The target was putative ferrous iron transport protein A from Alphaproteobacteria.

Target sequence: MRLTSLAPNQPAYVDSVDWAAMSELDGKRLRELGLCEGASIELLHRAGFTGRGAHACRVGRMIVGMRAAHADAIHVRTGPVGLAASGDGEEAA

Starting minibinder sequence: PELIVEVEIGSLSPAQRRAVRREFARVFGAAAVRLARLDDGSPVLRSRAEVDSPRDLQRLFALMDRTAEIGDVFMVWREAN

Co-folded model of the target and the binder:
């Protein structure tokens, strides 16, 4: 499913990223911020209903803001809810 | 808690950099907004923010929204401690 379809604060994992939908520089930057396949990710803030503004995502201990075009390129898997977090991926905390 | 807020500005035009700096100054105060560089030399605008309430977080989300409308950049924030 797309990252932008997550409920706010719902834990998920990056399943795939459509790197071709963004520039090489943007893809490199996102990878440096920890956005890679298998990474823990959580949507904290959705851009307004028109799609303007930024989506804020927790990636590790950081919050990354990106435009809808970049957020739309990220596909996530919600796995067992809280498997990493509740069984519990709390080790990150 | 104190947060560190950064936006990479290397890909922005001078006009876009001024607009983003203006938005940061509105939120953090002009004196708190610094030009800095990452280890690879990439220029960033950096500020420190005290976030003591959910309302403070909403202000940062609004800043993130406005910054994204100015330029196609990533804004990152993290706890300072």
């Amino acid at each position: 499913m797309r990252l932008t379809s997550l409920a706010p604060n719902q834990p998920a994992y990056v399943d795939s990223v459509d790197w071709a939908a963004m520039s090489e520089l943007d893809g490199k930057r996102l990878r440096e911020l920890g956005l890679c396949e298998g990474a823990s990710i959580e949507l904290l803030h959705r851009a307004g209903f028109t799609g303007r503004g930024a989506h804020a995502c927790r990636v590790g201990r950081m919050i990354v803001g990106m435009r809808a075009a970049h957020a739309d390129a990220i596909h996530v898997r919600t796995g067992p809810v809280g498997l990493a977090a509740s069984g519990d991926g709390e080790e990150a905390a | 808690p104190e947060l560190i807020v950064e936006v990479e500005i290397g890909s922005l035009s001078p006009a876009q950099r001024r607009a983003v700096r203006r938005e940061f100054a509105r939120v953090f105060g002009a004196a708190a907004v610094r030009l800095a560089r990452l280890d690879d030399g990439s220029p960033v605008l950096r500020s420190r923010a005290e976030v003591d309430s959910p309302r403070d977080l909403q202000r940062l989300f609004a800043l993130m929204d406005r910054t994204a409308e100015i330029g196609d950049v990533f804004m990152v924030w993290r706890e300072a401690n």

All structures and changes in binding described here were computed rather than measured.

## Step 1: F74L

In the presence of F74L, predicted binding appeared essentially unaffected. F74, on binder strand 4, had rested against target D26, R29, L30, M66 and H70. Leucine lost D26 and H70 but kept the others, suggesting that a smaller hydrophobic side chain could suffice. Elsewhere, binder L38 met target R29, and binder D72 formed a salt bridge with target R67. The starting design remained the baseline.

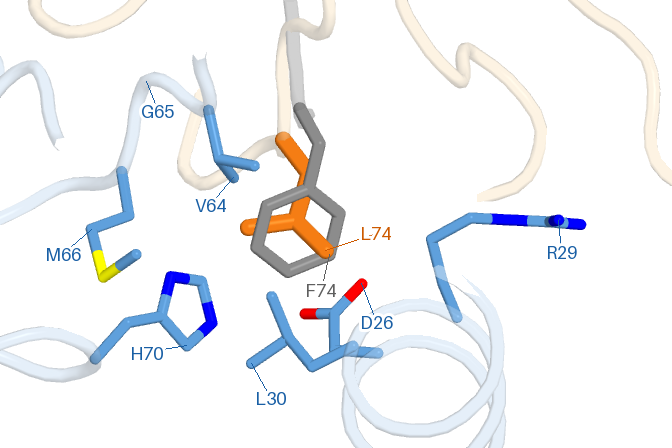
F74L near target D26, R29, L30, M66 and H70, with the old side chain gray, the new one orange and target residues blue. Only one of the repeated predictions is pictured each time, with dashes for its possible hydrogen bonds; a bond that most other predictions lack is treated as absent in the text.

## Step 2: V73P and E79P

The V73P/E79P form performed better than the baseline in the predictions. Binder loop position 73 still only grazed target G65, whereas P79, on strand 4, packed against target R61, which glutamate had scarcely reached. Binder D72 gained a salt bridge to target R67, although hydrogen bonds from binder D65 and A68 to target A54 and R67, respectively, disappeared. Proline may have helped by restricting the backbone, but neither mutation was tested alone. Both were carried forward.

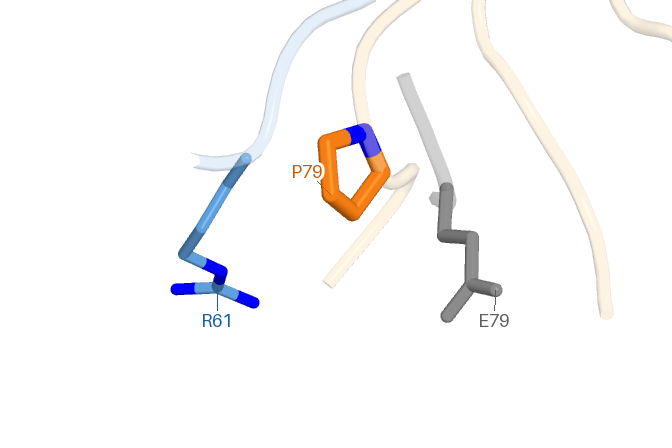
E79P beside target R61.

## Step 3: S42V and I70D

The S42V/I70D variant was predicted to be far less able to bind. V42, on binder strand 3, only brushed target R29, and position 70, on helix 2, had no stable target contact before or after. Nevertheless, the binder shifted, and its D65 lost a hydrogen bond to target H45. Contacts at the mutated sites did not explain this movement, and the baseline was retained.

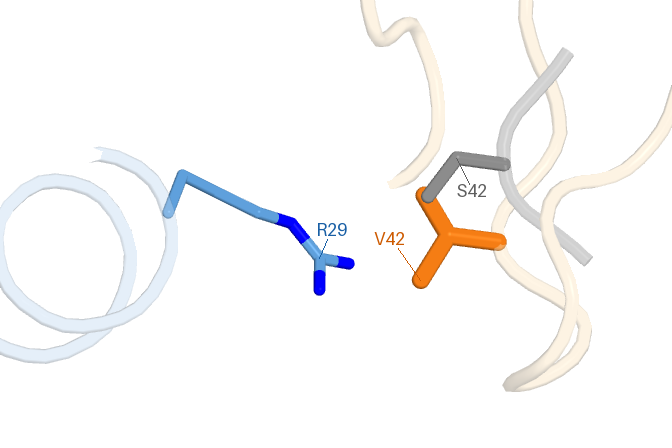
S42V beside target R29.

## Step 4: F61S and R78M

For F61S/R78M, computed affinity fell sharply relative to the baseline. F61, on binder helix 2, had packed against target H45 and A56, whereas serine made only glancing contacts. M78, on strand 4, preserved arginine's contact with target M62. The binder shifted, and its D65 again lost the hydrogen bond to target H45. Removal of the ring was a plausible cause, though not isolated. Neither mutation was kept.

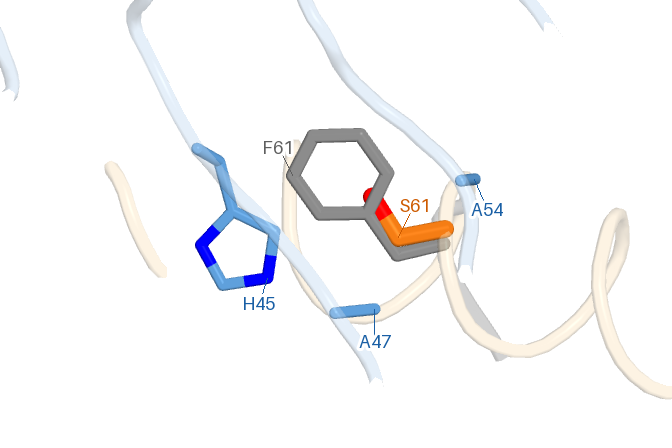
F61S near target H45, A47 and A54, with the old binder superimposed on the new pose.

## Step 5: R78I

With R78I present, modelled binding appeared greatly diminished. Binder R78 had lain against target M62, which isoleucine hardly reached. Arginine's long, flexible side chain may have supplied packing that a shorter, branched one could not, despite its hydrophobicity. The baseline was unchanged.

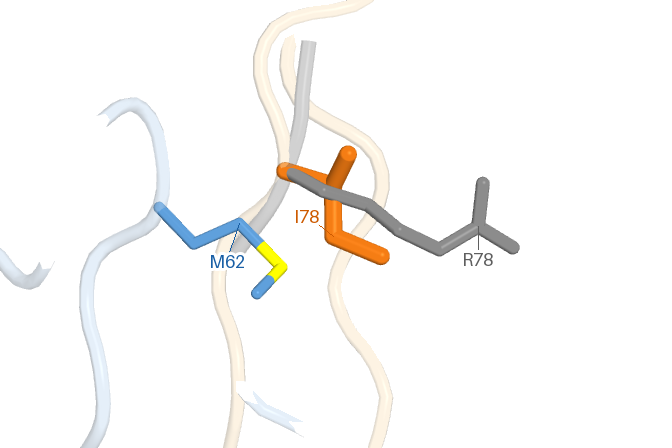
R78I beside target M62.

## Step 6: M75Y

The M75Y form was predicted to perform worse than the baseline. This strand 4 position kept its backbone hydrogen bond to target G65 and added packing there, while binder D40 moved away from the like charge of target E32. Against these apparent gains, binder A68 lost contact with target A54. The contacts offered no clear explanation, and M75 was retained.

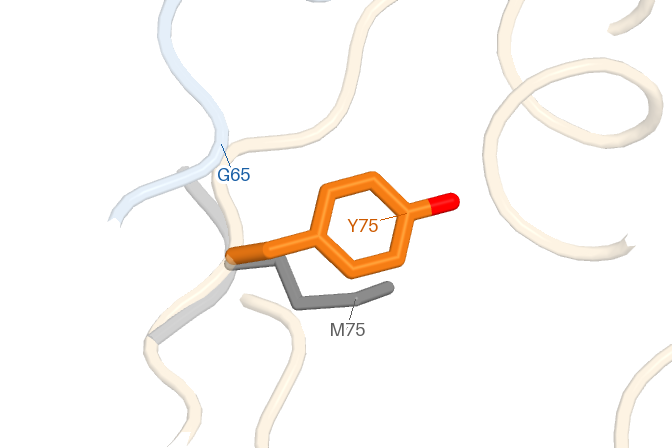
M75Y beside target G65.

## Step 7: W77I

W77I was expected to leave the binder better able to bind. Like tryptophan, isoleucine on strand 4 packed against target I63 and shared a backbone hydrogen bond with it. On helix 2, binder D65 regained its hydrogen bond to the target A54 backbone, and binder D65 and A68 met target G53, although binder M64 lost target A54. The smaller side chain may have allowed the helix to settle differently. This variant became the baseline.

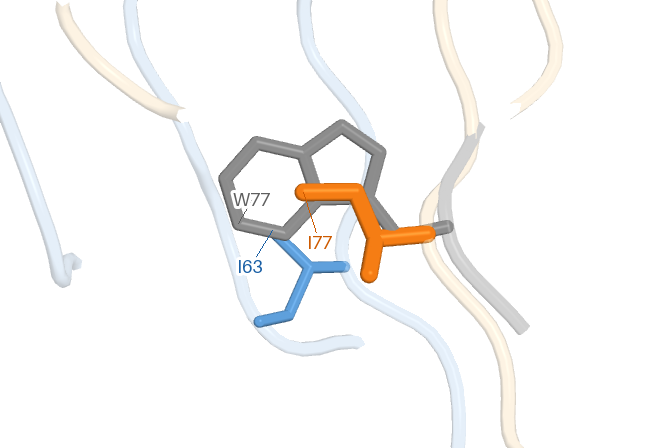
W77I beside target I63.

## Step 8: D72S and I77L

For D72S/I77L, predicted affinity rose far above the baseline. S72, in a binder loop, gave up the salt bridge, hydrogen bond and packing that aspartate had made with target R67. Binder L77 kept both interactions with target I63, and binder L38 gained contact with target R29. The salt bridge was thus apparently dispensable, but the contacts did not explain so large a gain, and neither mutation could be credited separately. Both were carried forward.

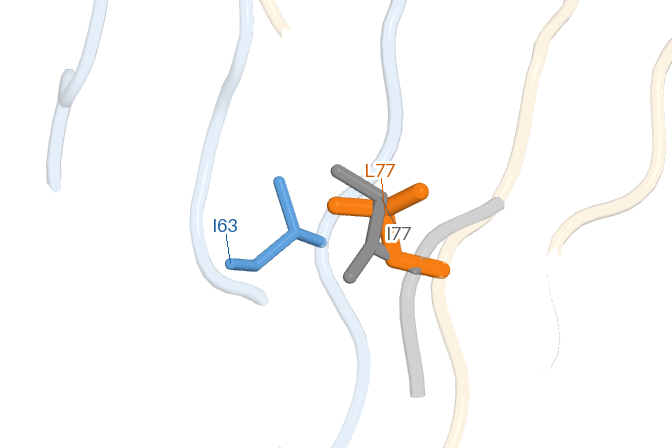
I77L beside target I63.

## Step 9: M64R and L77V

In the presence of M64R and L77V, computed binding appeared diminished. On binder helix 2, R64 exchanged methionine's packing against target A56 for contact with target M66, including a hydrogen bond to its backbone. Binder V77 still engaged target I63, but binder D65 lost its contacts with target G53 and A54. Arginine may have disturbed its neighbor, or valine may have filled its site less well. Both were discarded.

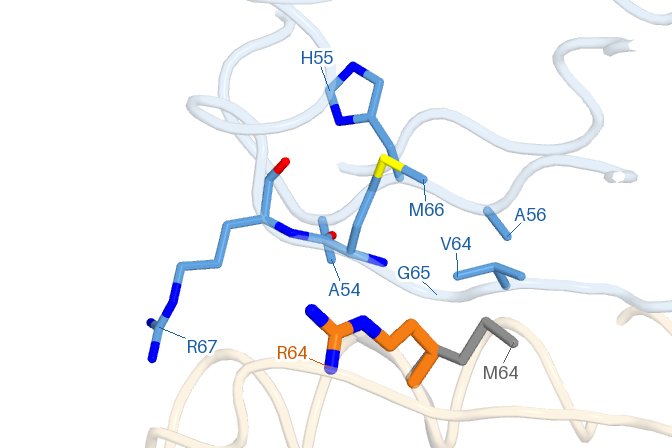
M64R near target A54, A56, G65 and M66.

## Step 10: F61N and R78F

Against the target, the F61N/R78F form performed worse than the baseline in the predictions. Binder N61 retained target H45 but lost the hydrophobic contacts with target L44 and A56. Binder F78 only skimmed target R61 and M62, and binder D65 no longer packed against target H45. Reduced packing at either mutated site could have contributed. The baseline stood.

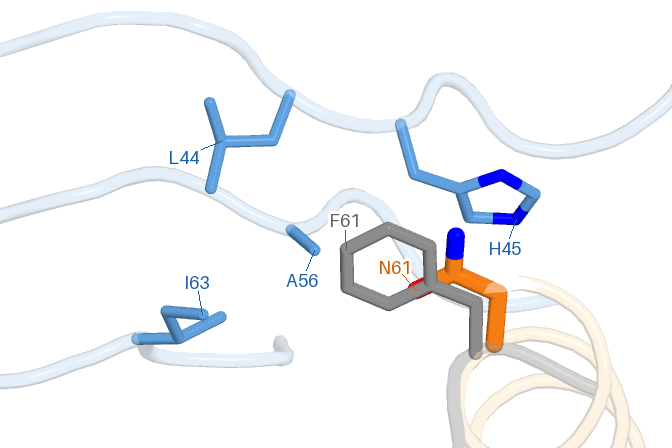
F61N near target L44, H45, A56 and I63.

## Step 11: M64S and F74N

M64S/F74N was predicted to leave the binder much less able to bind. Binder M64 had covered target A56 and G65, and binder F74 had occupied the site around target L30 and M66. Their smaller, polar replacements made only marginal contacts. The loss of hydrophobic packing probably mattered, although the two contributions could not be separated. Neither mutation was kept.

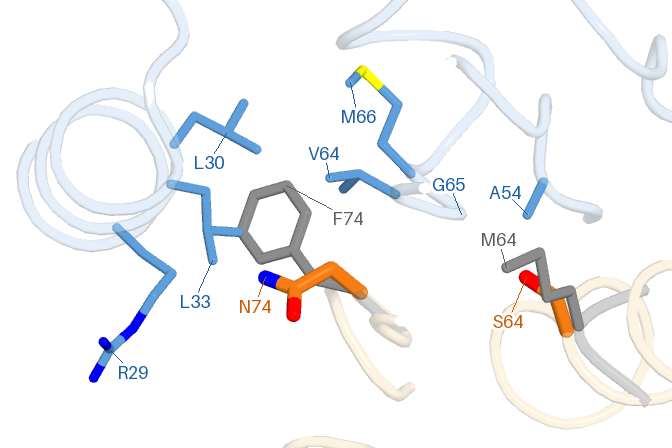
F74N and M64S near target R29, L30, A54, G65 and M66.

## Step 12: R37L and L57R

For R37L/L57R, modelled affinity stayed about level with the baseline. Position 37, on binder strand 2, made no persistent target contact in either form. On helix 2, L57 had brushed target I63, and arginine only brushed target L44 and I63. Both positions seemed peripheral, and the baseline was retained.

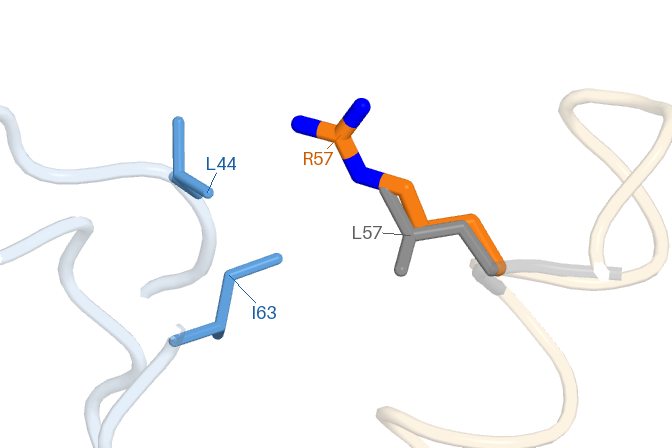
L57R near target L44 and I63.

## Step 13: F74Y and L77K

With F74Y and L77K present, predicted binding appeared severely diminished. Binder Y74 left phenylalanine's site and took over the backbone hydrogen bond to target G65 from binder M75. Binder K77 lost both interactions with target I63 and met target M62 instead, while binder V76 traded target L33 for I63. This suggested that strand 4 had slipped out of register, perhaps because of the added hydroxyl, the charge or both. The pair was discarded.

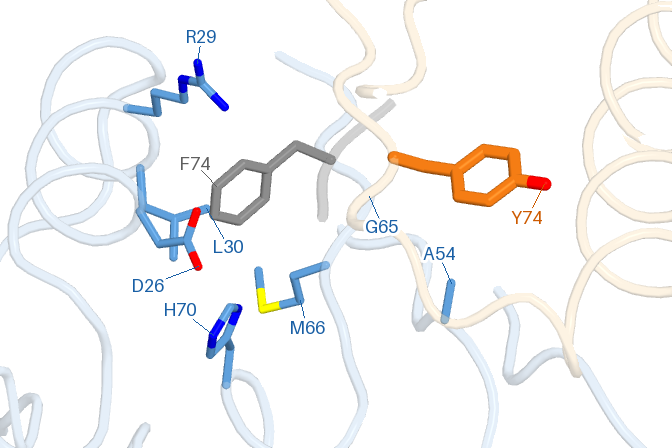
F74Y near target D26, R29, L30, G65, M66 and H70.

## Step 14: M75F

The M75F form was computed to perform on a par with the baseline. The backbone hydrogen bond to target G65 persisted, and nearby changes may have offset one another: binder F61 gained target I63, for example, while binder V76 lost target M62. A ring was therefore tolerated here, although tyrosine had fared worse on an earlier baseline. M75 was retained.

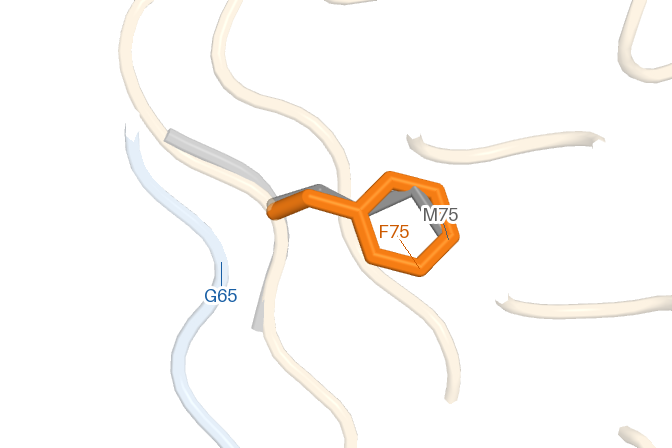
M75F beside target G65.

## Step 15: F61Y

F61Y was expected to leave the binder about as able to bind as before. Tyrosine kept contact with target H45 and A56 but lost L44, and binder D65 ceased packing against target H45. An aromatic ring apparently preserved enough of this patch. The mutation was not adopted.

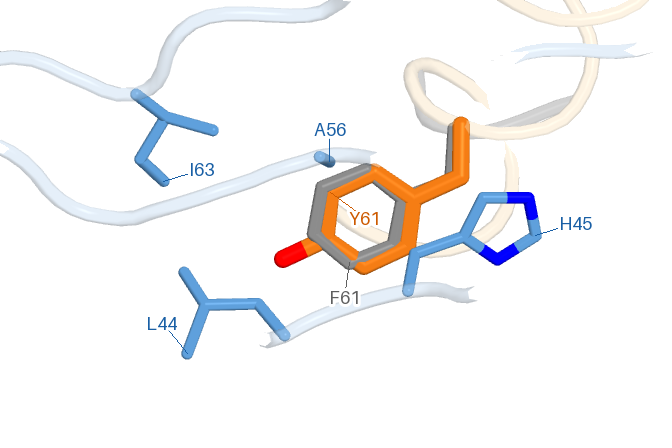
F61Y near target L44, H45, A56 and I63.

## Step 16: F61Y and E69D

For F61Y/E69D, predicted affinity remained roughly level with the baseline. Binder Y61 behaved as in the preceding step. On helix 2, the shorter D69 exchanged glutamate's packing against target R52 for a hydrogen bond to the target G53 backbone, seemingly an even trade. Neither mutation was carried forward.

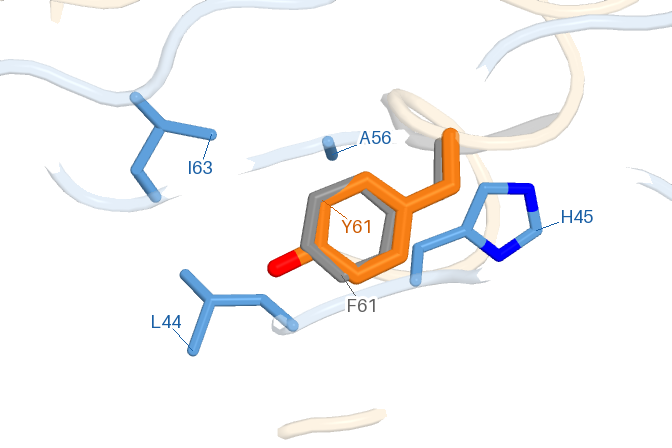
F61Y in the double variant, near target L44, H45, A56 and I63.

## Final design and target preferences

The best design came from step 8. It carried D72S, V73P, W77L and E79P relative to the start and was predicted to bind far better, with a confidently modelled interface.

Final sequence: PELIVEVEIGSLSPAQRRAVRREFARVFGAAAVRLARLDDGSPVLRSRAEVDSPRDLQRLFALMDRTAEIGSPFMVLRPAN

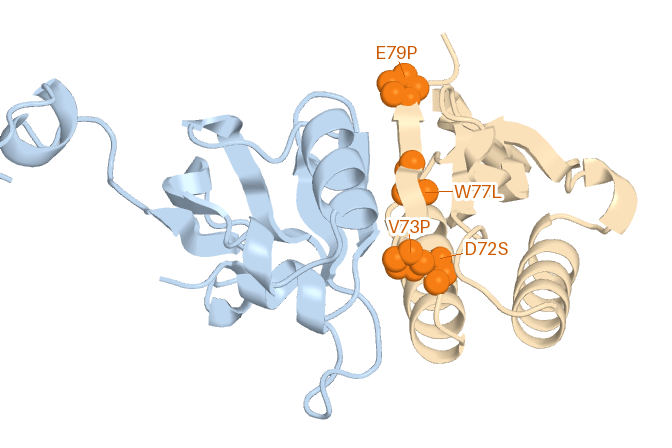
The final complex, with the target pale blue, the binder pale orange and side chains differing from the start as orange spheres.

The predictions favored a binder strand paired with target G65 and I63 through the backbones of positions 75 and 77. Along that strand, they favored phenylalanine or leucine at 74 against target L30 and M66, leucine or isoleucine over tryptophan at 77, and a long side chain such as arginine at 78 against target M62. Binder V76, never varied, covered target L33 and M62. Prolines at 73 and 79 were favored as a pair, as was S72 with L77.

On binder helix 2, the predictions favored an aromatic residue at 61 against target H45 and A56, and methionine at 64 against target A56 and G65, with the unvaried binder D65 supplying hydrogen bonds. They argued against isoleucine at 78 and tyrosine at 75. On the evidence of paired mutations only, they also disfavored small polar residues at 61, 64 and 74, and the combinations S42V/I70D, M64R/L77V and F74Y/L77K.